User: An exposed phenylalanine sits on a loop of the target, ribosome-binding factor A from Bacteroidota. How does this minibinder meet it?

Target: MSIAVTCSPMTGSTRQQRVAKLIQKEMSDIFQRDRRGLLDNAFLSIAEVRVSPDLSVAKLYISMMLVKDKQALLAKINDHKKEFRKLLGDKVGKQLRIVPEIVFYVDEVEENAQKLDDIINNLNIPPTE

Starting binder: DDREIREILRVYSERFGVRFSRRRVRRMVRAVKEAMKRGPYDNPYYYGYLVFYYAVKRQRAAQ

Here is the predicted structure of the unmutated complex.
Amino acid sequence: MSIAVTCSPMTGSTRQQRVAKLIQKEMSDIFQRDRRGLLDNAFLSIAEVRVSPDLSVAKLYISMMLVKDKQALLAKINDHKKEFRKLLGDKVGKQLRIVPEIVFYVDEVEENAQKLDDIINNLNIPPTE
Amino acid sequence: DDREIREILRVYSERFGVRFSRRRVRRMVRAVKEAMKRGPYDNPYYYGYLVFYYAVKRQRAAQ
């Protein structure tokens, strides 16, 4: 039985990678369903999650578009990190015995935009209908 | 799952106040699925977000 490790952008053990994927999925759903309040109805998404080797901290990198002051919004989101951690715990508490502490960062939009351009252009999405 | 991706796009349409035709949405769903297969991220929320943003950006440029 061989184990193929094909993803190098996510460093760490298989357990770190599994926890990061779980947090990314579940927190993305929490962000999607936050109609107001905590996220100011901003157009954002979680681009990446990195989990510390001891699984005690999760760093969530947020891509934000059409936001005038990304750092101000980030500060507001981080002011609510306890609330986000509680919501995460409600979703993953049966899968993780200890829910990591949550810290949010801004992801660099231009680097991801260049990677997306390559993918999107190969998918031939028309500019208008 | 196509239903999950369509729901993600529907929520963004609602939140951002932009509508796309049924045909355009079908193409966006295909784009999300293809991006998940080819890109470094395995996350329908993030690819849905990116595909939606690109569709909005292109629609505004065409007007």
């Amino acid at each position: 039985m061989s184990i193929a490790v094909t993803c190098s952008p996510m460093t760490g053990s298989t357990r770190q990678q599994r926890v990061a994927k779980l947090i990314q999925k579940e927190m993305s759903d929490i962000f999607q369903r936050d109609r107001r309040g905590l996220l100011d109805n901003a157009f954002l998404s979680i681009a990446e999650v990195r989990v510390s080797p001891d699984l005690s901290v999760a760093k969530l990198y947020i891509s934000m578009m059409l936001v005038k002051d990304k750092q101000a919004l980030l500060a507001k989101i981080n002011d609510h990190k306890k609330e986000f951690r509680k919501l995460l715990g409600d979703k993953v508490g049966k899968q993780l015995r200890i829910v990591p502490e949550i810290v949010f960062y801004v992801d660099e939009v231009e680097e991801n935009a260049q990677k997306l351009d390559d993918i999107i252009n190969n998918l031939n999405i028309p500019p208008t209908e | 799952d196509d239903r999950e991706i369509r729901e993600i796009l529907r929520v963004y349409s609602e939140r951002f106040g932009v509508r796309f035709s049924r045909r355009r949405v079908r193409r966006m769903v295909r784009a999300v699925k293809e991006a998940m297969k080819r890109g470094p991220y395995d996350n329908p929320y993030y690819y849905g977000y990116l595909v939606f943003y690109y569709a909005v950006k292109r629609q505004r440029a065409a007007q």

Reply: That is target F43, contacted by binder Y12 on helix 1 and by Y49, F52 and Y53 on helix 3. Binder helix 2 lies against the target's C-terminal helix and tail. All structures and binding effects here are computed, not measured.

User: Each round makes substitutions in the running best binder. What do Y45R, Y53S and Y54L do to affinity?

Reply: They sharply lower predicted affinity. Originally, Y45 lies against target S28, D29 and Q32, Y53 against F43, M65 and L66, and Y54 against D117 and I120. With these helix 3 rings gone, the binder has no reliable placement, and the blame cannot be divided.

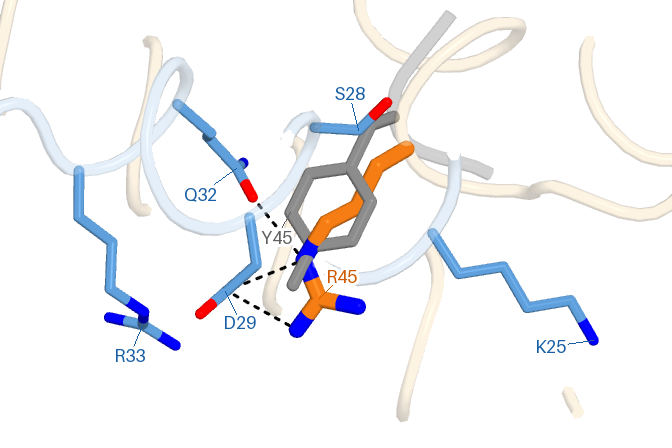
Y45R near target S28, D29 and Q32, with the old side chain gray, the new one orange and target residues blue. The close-ups each come from a single predicted structure, whose polar contacts are dashed; the text follows the consensus of the predictions, so the two can differ.

User: Verdict on R24Q, Y54R and R60L?

Reply: Neutral, as predicted, so the start remains the running best. On helix 2, glutamine keeps R24's hydrogen bond to the target P126 backbone but loses the one to P127. R54 swaps a hydrogen bond with target D117 for a salt bridge, a plausibly even trade. R60 only grazed the target.

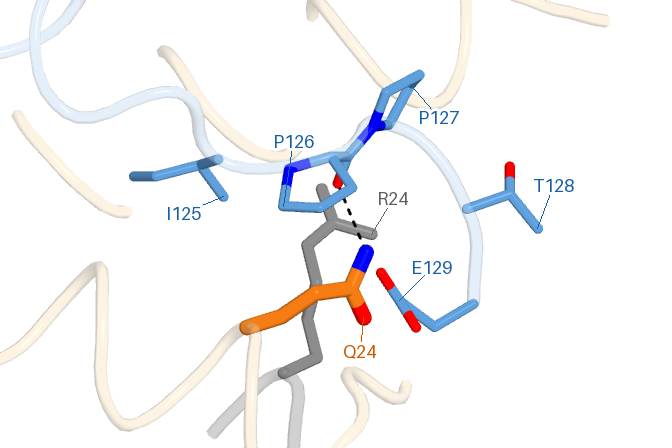
R24Q beside target P126, P127 and E129.

User: Are Y12F, R24E, R27L and Y54R expected to increase affinity?

Reply: No, a decrease is expected. F12 lacks the hydroxyl that bonded to target Q32, E24 loses its hold on the tail, and L27 shifts from target P126 to I125. R54 again pairs with D117, as in the neutral round, which casts suspicion on the other substitutions.

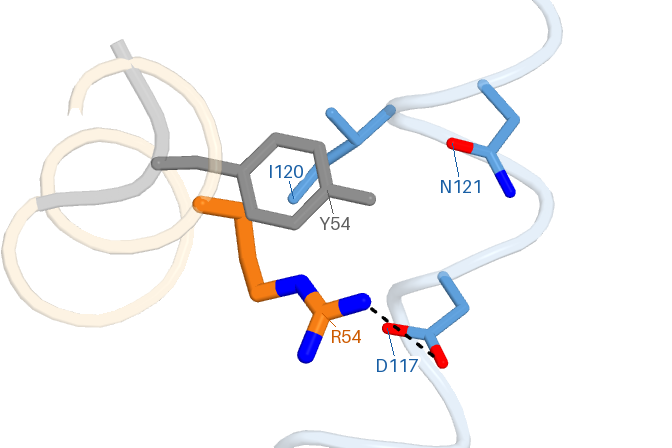
Y54R beside target D117 and I120.

User: Choose one label for R27T, Y45N, Y49M and R58W: beneficial, detrimental or neutral.

Reply: Strongly detrimental in the prediction, with no dependable binding arrangement. Besides Y45, this removes Y49, which packs against target F43, L44 and S45 and hydrogen-bonds to S63 and M65. Methionine has neither its ring nor its hydroxyl. R27 and R58 also touched the target's tail, so causes are mixed.

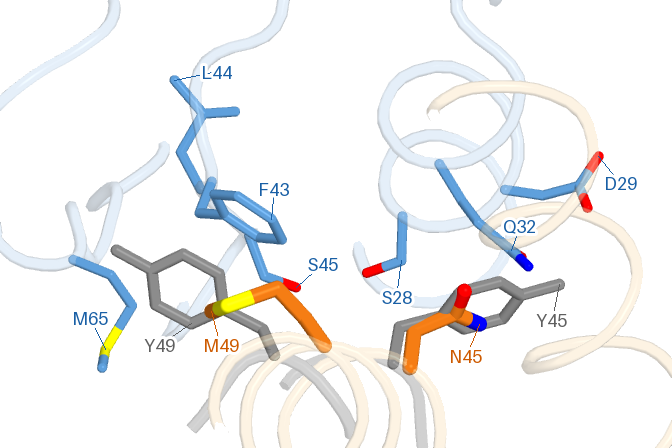
Y49M and Y45N near target Q32, F43, S45 and M65.

User: How do R24T, E34W and R60L affect affinity?

Reply: Predicted affinity holds steady, and nothing carries forward. T24 gives up the backbone bonds to the target's tail, while W34 adds target I119 to the existing L123 contact. These may offset each other, or both may matter little. L60 stays clear of the target.

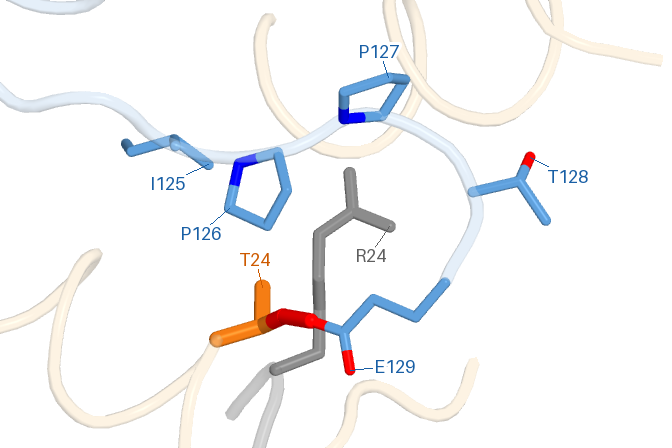
R24T beside target I125, P126 and E129.

User: Verdict on V11A, R38L and R58A?

Reply: Detrimental, by prediction. A11 still touches target Q32, and R38 was only peripheral. The clearest loss is R58's hydrogen bond to the target I125 backbone, which alanine's side chain cannot make, though that substitution is not isolated.

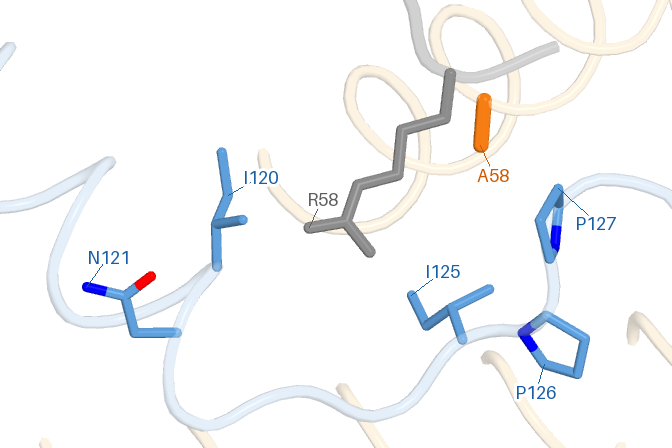
R58A beside target I125 and P127.

User: Should Y41L, Y45H and L50Y increase affinity?

Reply: No, a large decrease is expected, and the modelled placement becomes uncertain. Y41 only skimmed the target. Histidine may be too short to reproduce Y45's bond to target D29, and tyrosine may crowd the spot where L50 meets target L116.

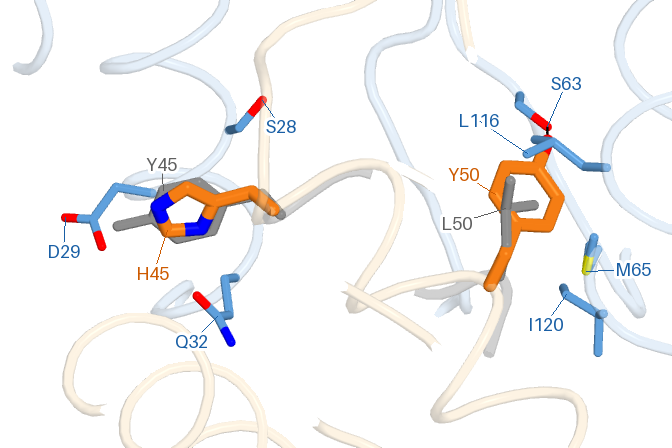
Y45H and L50Y near target D29, Q32 and L116.

User: Which label fits E7G, Y45L and R60P?

Reply: Strongly detrimental, with no settled complex predicted. Leucine cannot supply Y45's flat ring or hydrogen bond. E7 and R60 hardly touched the target, but glycine and proline can destabilize helices, so the binder's fold might suffer too.

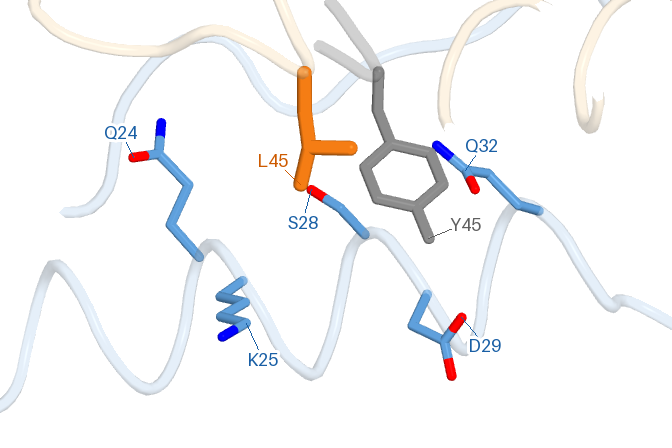
Y45L near target S28, D29 and Q32.

User: What do F16W, R27A and Y45L do to affinity?

Reply: Predicted affinity falls steeply, again without a trustworthy placement. F16 had no stable target contact, and R27 rested on target P126. Y45L recurs with different companions, strengthening the inference that leucine suits this polar target patch poorly.

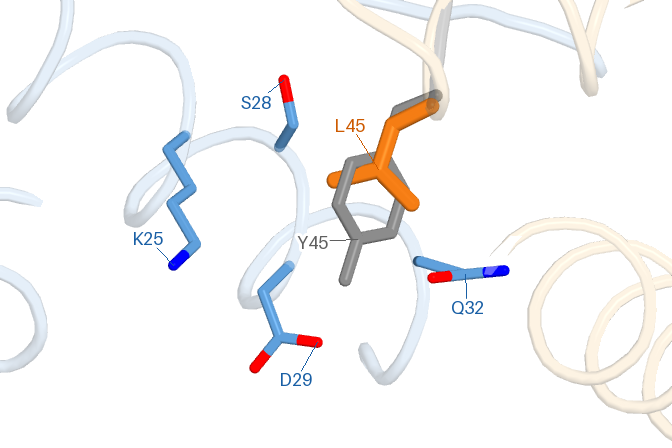
Y45L near target K25, S28, D29 and Q32.

User: Verdict on Y12M, Y45V and R58H?

Reply: Heavily detrimental in the model, which finds no convincing complex. The replaced residues hydrogen-bonded to target Q32, D29 and I125 respectively. Every Y45 replacement so far accompanies this outcome, suggesting tyrosine's size and shape matter, although it never changes alone.

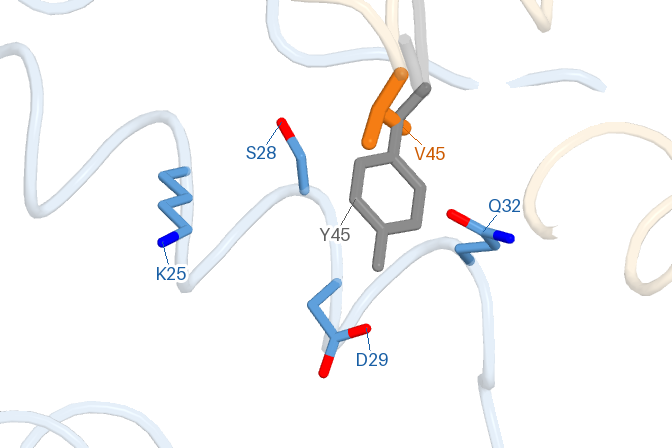
Y45V near target S28, D29 and Q32.

User: Are V11Y, Y12R and Q59K expected to raise affinity?

Reply: Yes, an increase is expected, and they enter the running best. Y11 keeps valine's contact with target Q32 and also packs against and hydrogen-bonds to R33. R12 leaves Q32 and F43 to bond with the target L44 backbone. K59 makes no lasting contact, so helix 1's longer reach is the likelier explanation.

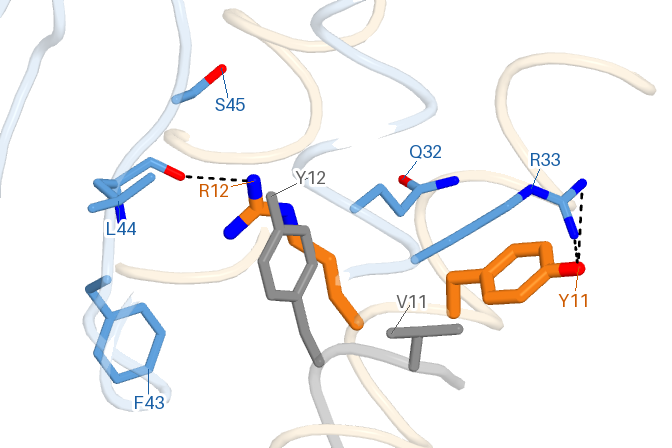
Y12R and V11Y near target Q32, R33 and L44.

User: Choose a label for E7T, R27G, Y46R and Y49F.

Reply: Strongly detrimental, with no secure placement predicted. Phenylalanine keeps Y49's ring but lacks its hydroxyl for bonding around target S63. However, Y46's ring also leaves target A47 and S63, and glycine at 27 may loosen helix 2, so the hydroxyl's importance remains an inference.

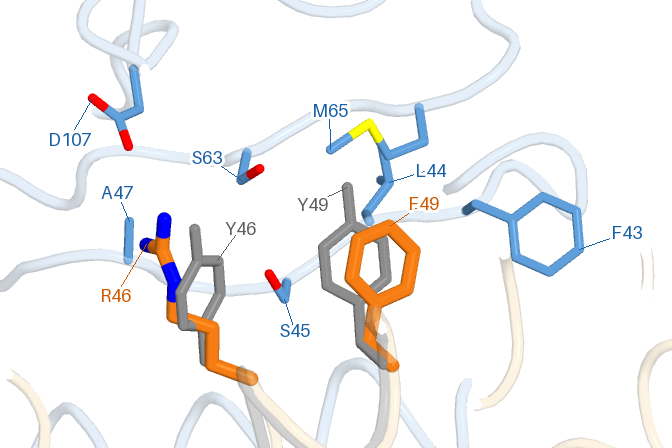
Y49F and Y46R near target F43, A47, S63 and M65.

User: What happens to affinity with I8N, R27Y and R38Y?

Reply: It is predicted to drop. N8 grazes target Q32 as isoleucine did, and Y27 still rests on target P126. Y38 loses R38's packing on target I119, and binder Y49 loses its bond to the target M64 backbone. These modest changes offer no clear single cause.

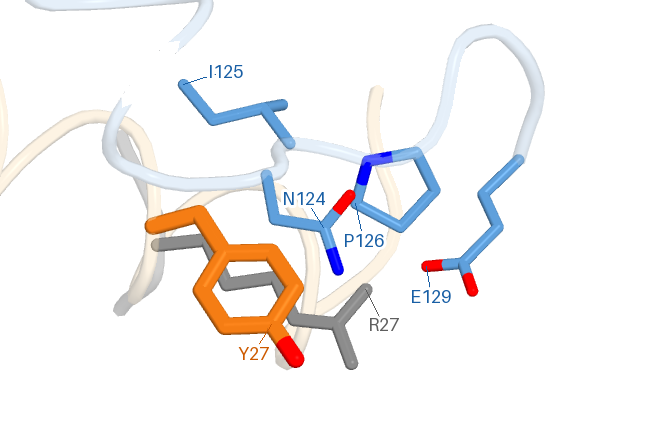
R27Y beside target I125 and P126.

User: Verdict on A31S, D42N and Y53P?

Reply: Very detrimental, by prediction, leaving the binder's position unresolved. Serine puts a polar group against target L123, and asparagine removes the charge D42 paired with target K21. Proline removes Y53's ring from target F43, M65 and L66 and probably distorts helix 3.

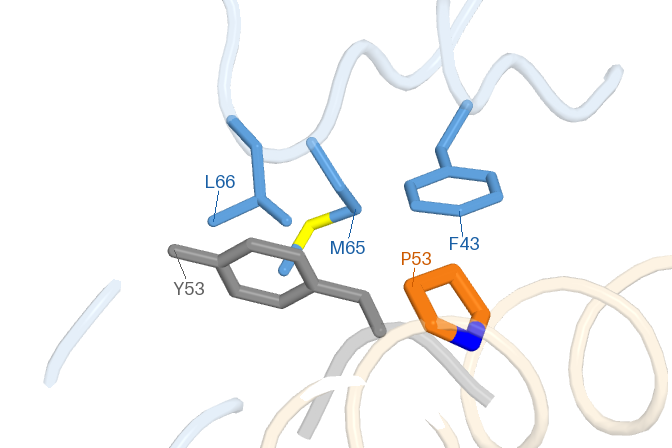
Y53P near target F43, M65 and L66.

User: Should R15A, P40Y and Y53L increase affinity?

Reply: No, a large decrease is expected. A15 loses R15's hydrogen bonds to target N41 and the Q32 and D34 backbones. L53 still meets target F43 and M65 but misses L66. Y40 finds no stable partner, and binder D42's salt bridge to target K21 disappears. Several anchors seem to weaken together.

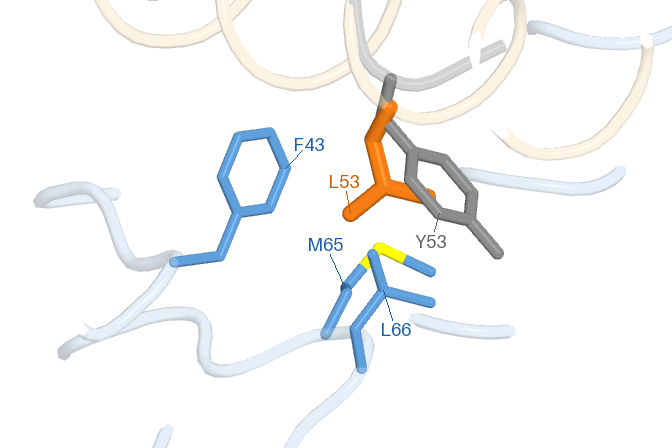
Y53L beside target F43, M65 and L66.

User: Which label goes with Y11T, R12Y and R24L?

Reply: Detrimental, as modelled. T11 touches target Q32 but no longer R33. Y12 recovers its original Q32 and F43 contacts at the expense of the L44 backbone bond. L24 brushes against target T128, but its side chain cannot replace arginine's bond to P126.

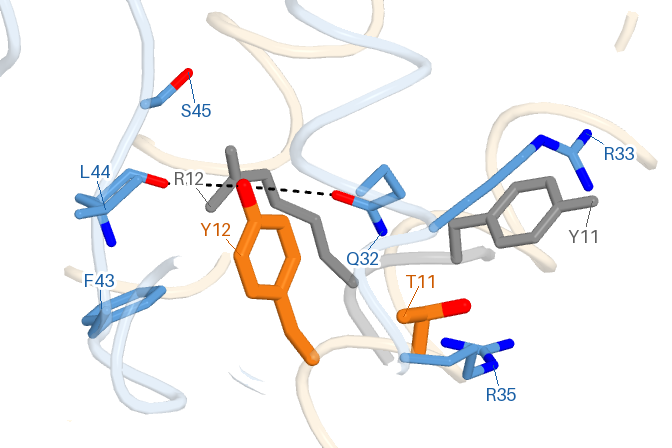
R12Y and Y11T near target Q32, R33, F43 and L44.

User: What do Y11T, F16Y and R24Q do to affinity?

Reply: They raise predicted affinity and join the running best. Y16 keeps phenylalanine's packing on target F43 and adds a hydrogen bond to the A42 backbone. Binder Q24 bonds to the target T128 backbone in place of P126. T11 again gives up target R33, and R24Q appeared in a neutral round, so the new hydroxyl is a plausible but unisolated contributor.

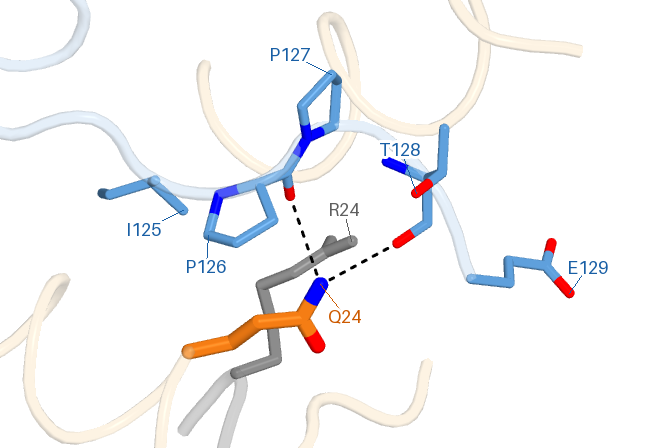
R24Q beside target P126 and T128.

User: Verdict on T11Y, Q24R, K37R and Y41R?

Reply: Beneficial in the prediction, and all carry forward. In the binder's loop, Y41 had come to pack on target A47 and E48 and hydrogen-bond to D107. R41 keeps the A47 contact and forms salt bridges with E48 and D107, suiting this acidic patch. Y11 regains target R33, which may also help. R24 only grazes the target, and position 37 remains without a stable contact.

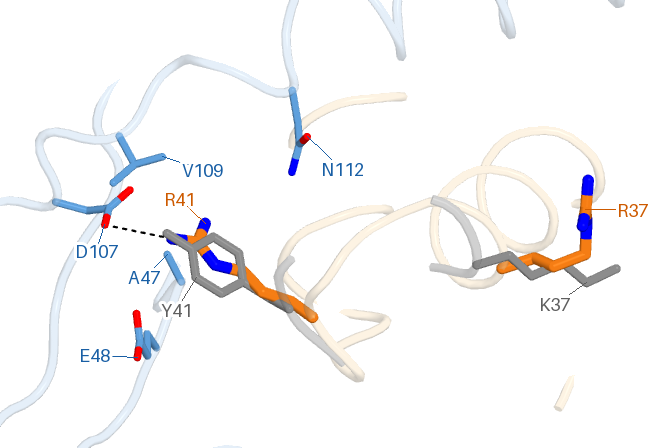
Y41R and K37R near target A47, E48 and D107.

User: Are Y11M, R27L and R41S expected to increase affinity?

Reply: No, a large decrease is expected. S41 loses the salt bridges to target E48 and D107. M11 packs on target Q32 and R33 without tyrosine's hydrogen bond. L27 packs on target I125 and P126 but loses the bond to the L123 backbone. Retained packing apparently cannot make up for these polar losses.

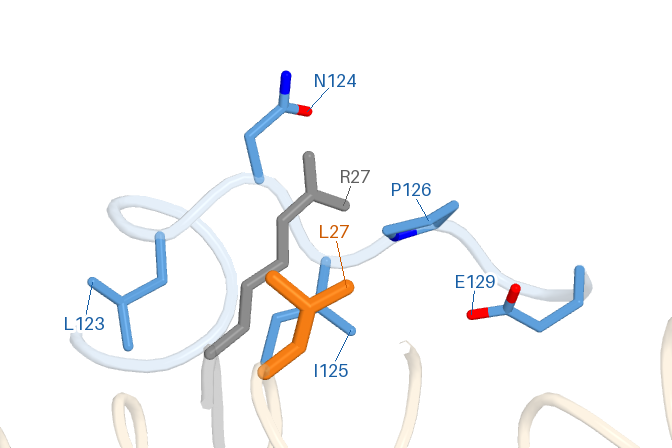
R27L beside target L123, I125 and P126.

User: Which design comes out best overall?

Reply: The one from round 18, with a confidently modelled interface and predicted binding far better than the start. It carries V11Y, Y12R, F16Y, K37R, Y41R and Q59K.

Final binder: DDREIREILRYRSERYGVRFSRRRVRRMVRAVKEAMRRGPRDNPYYYGYLVFYYAVKRKRAAQ

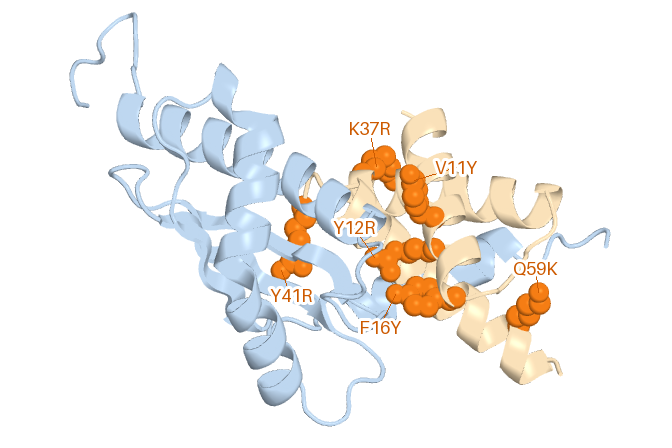
The final complex, with the target pale blue, the binder pale orange and side chains differing from the start as orange spheres.

User: What does this target want from a binder?

Reply: The predictions favor an aromatic core on binder helix 3: Y45 against target S28, D29 and Q32, Y49 between target F43 and S63 to M65, and Y53 on target M65 and L66. Binder Y46, L50 and F52 add packing around it.

Beyond that core, they favor side chains that can hydrogen-bond: binder Y11 to target R33, R12 to the L44 backbone, R15 to N41 and nearby backbone, and Y16 to the A42 backbone. In the binder's loop they favor complementary charges, with R41 facing target E48 and D107, and D42 facing target K21. Binder R27 and R58 suit the target's C-terminal stretch, while positions 24, 34, 54 and 60 tolerate some variation.

They disfavor replacing the tyrosines at 45, 49 and 53, shortening the arginines at 15, 41 and 58, and putting glycine or proline in helices. Because substitutions always come in groups, each single-position preference remains an inference.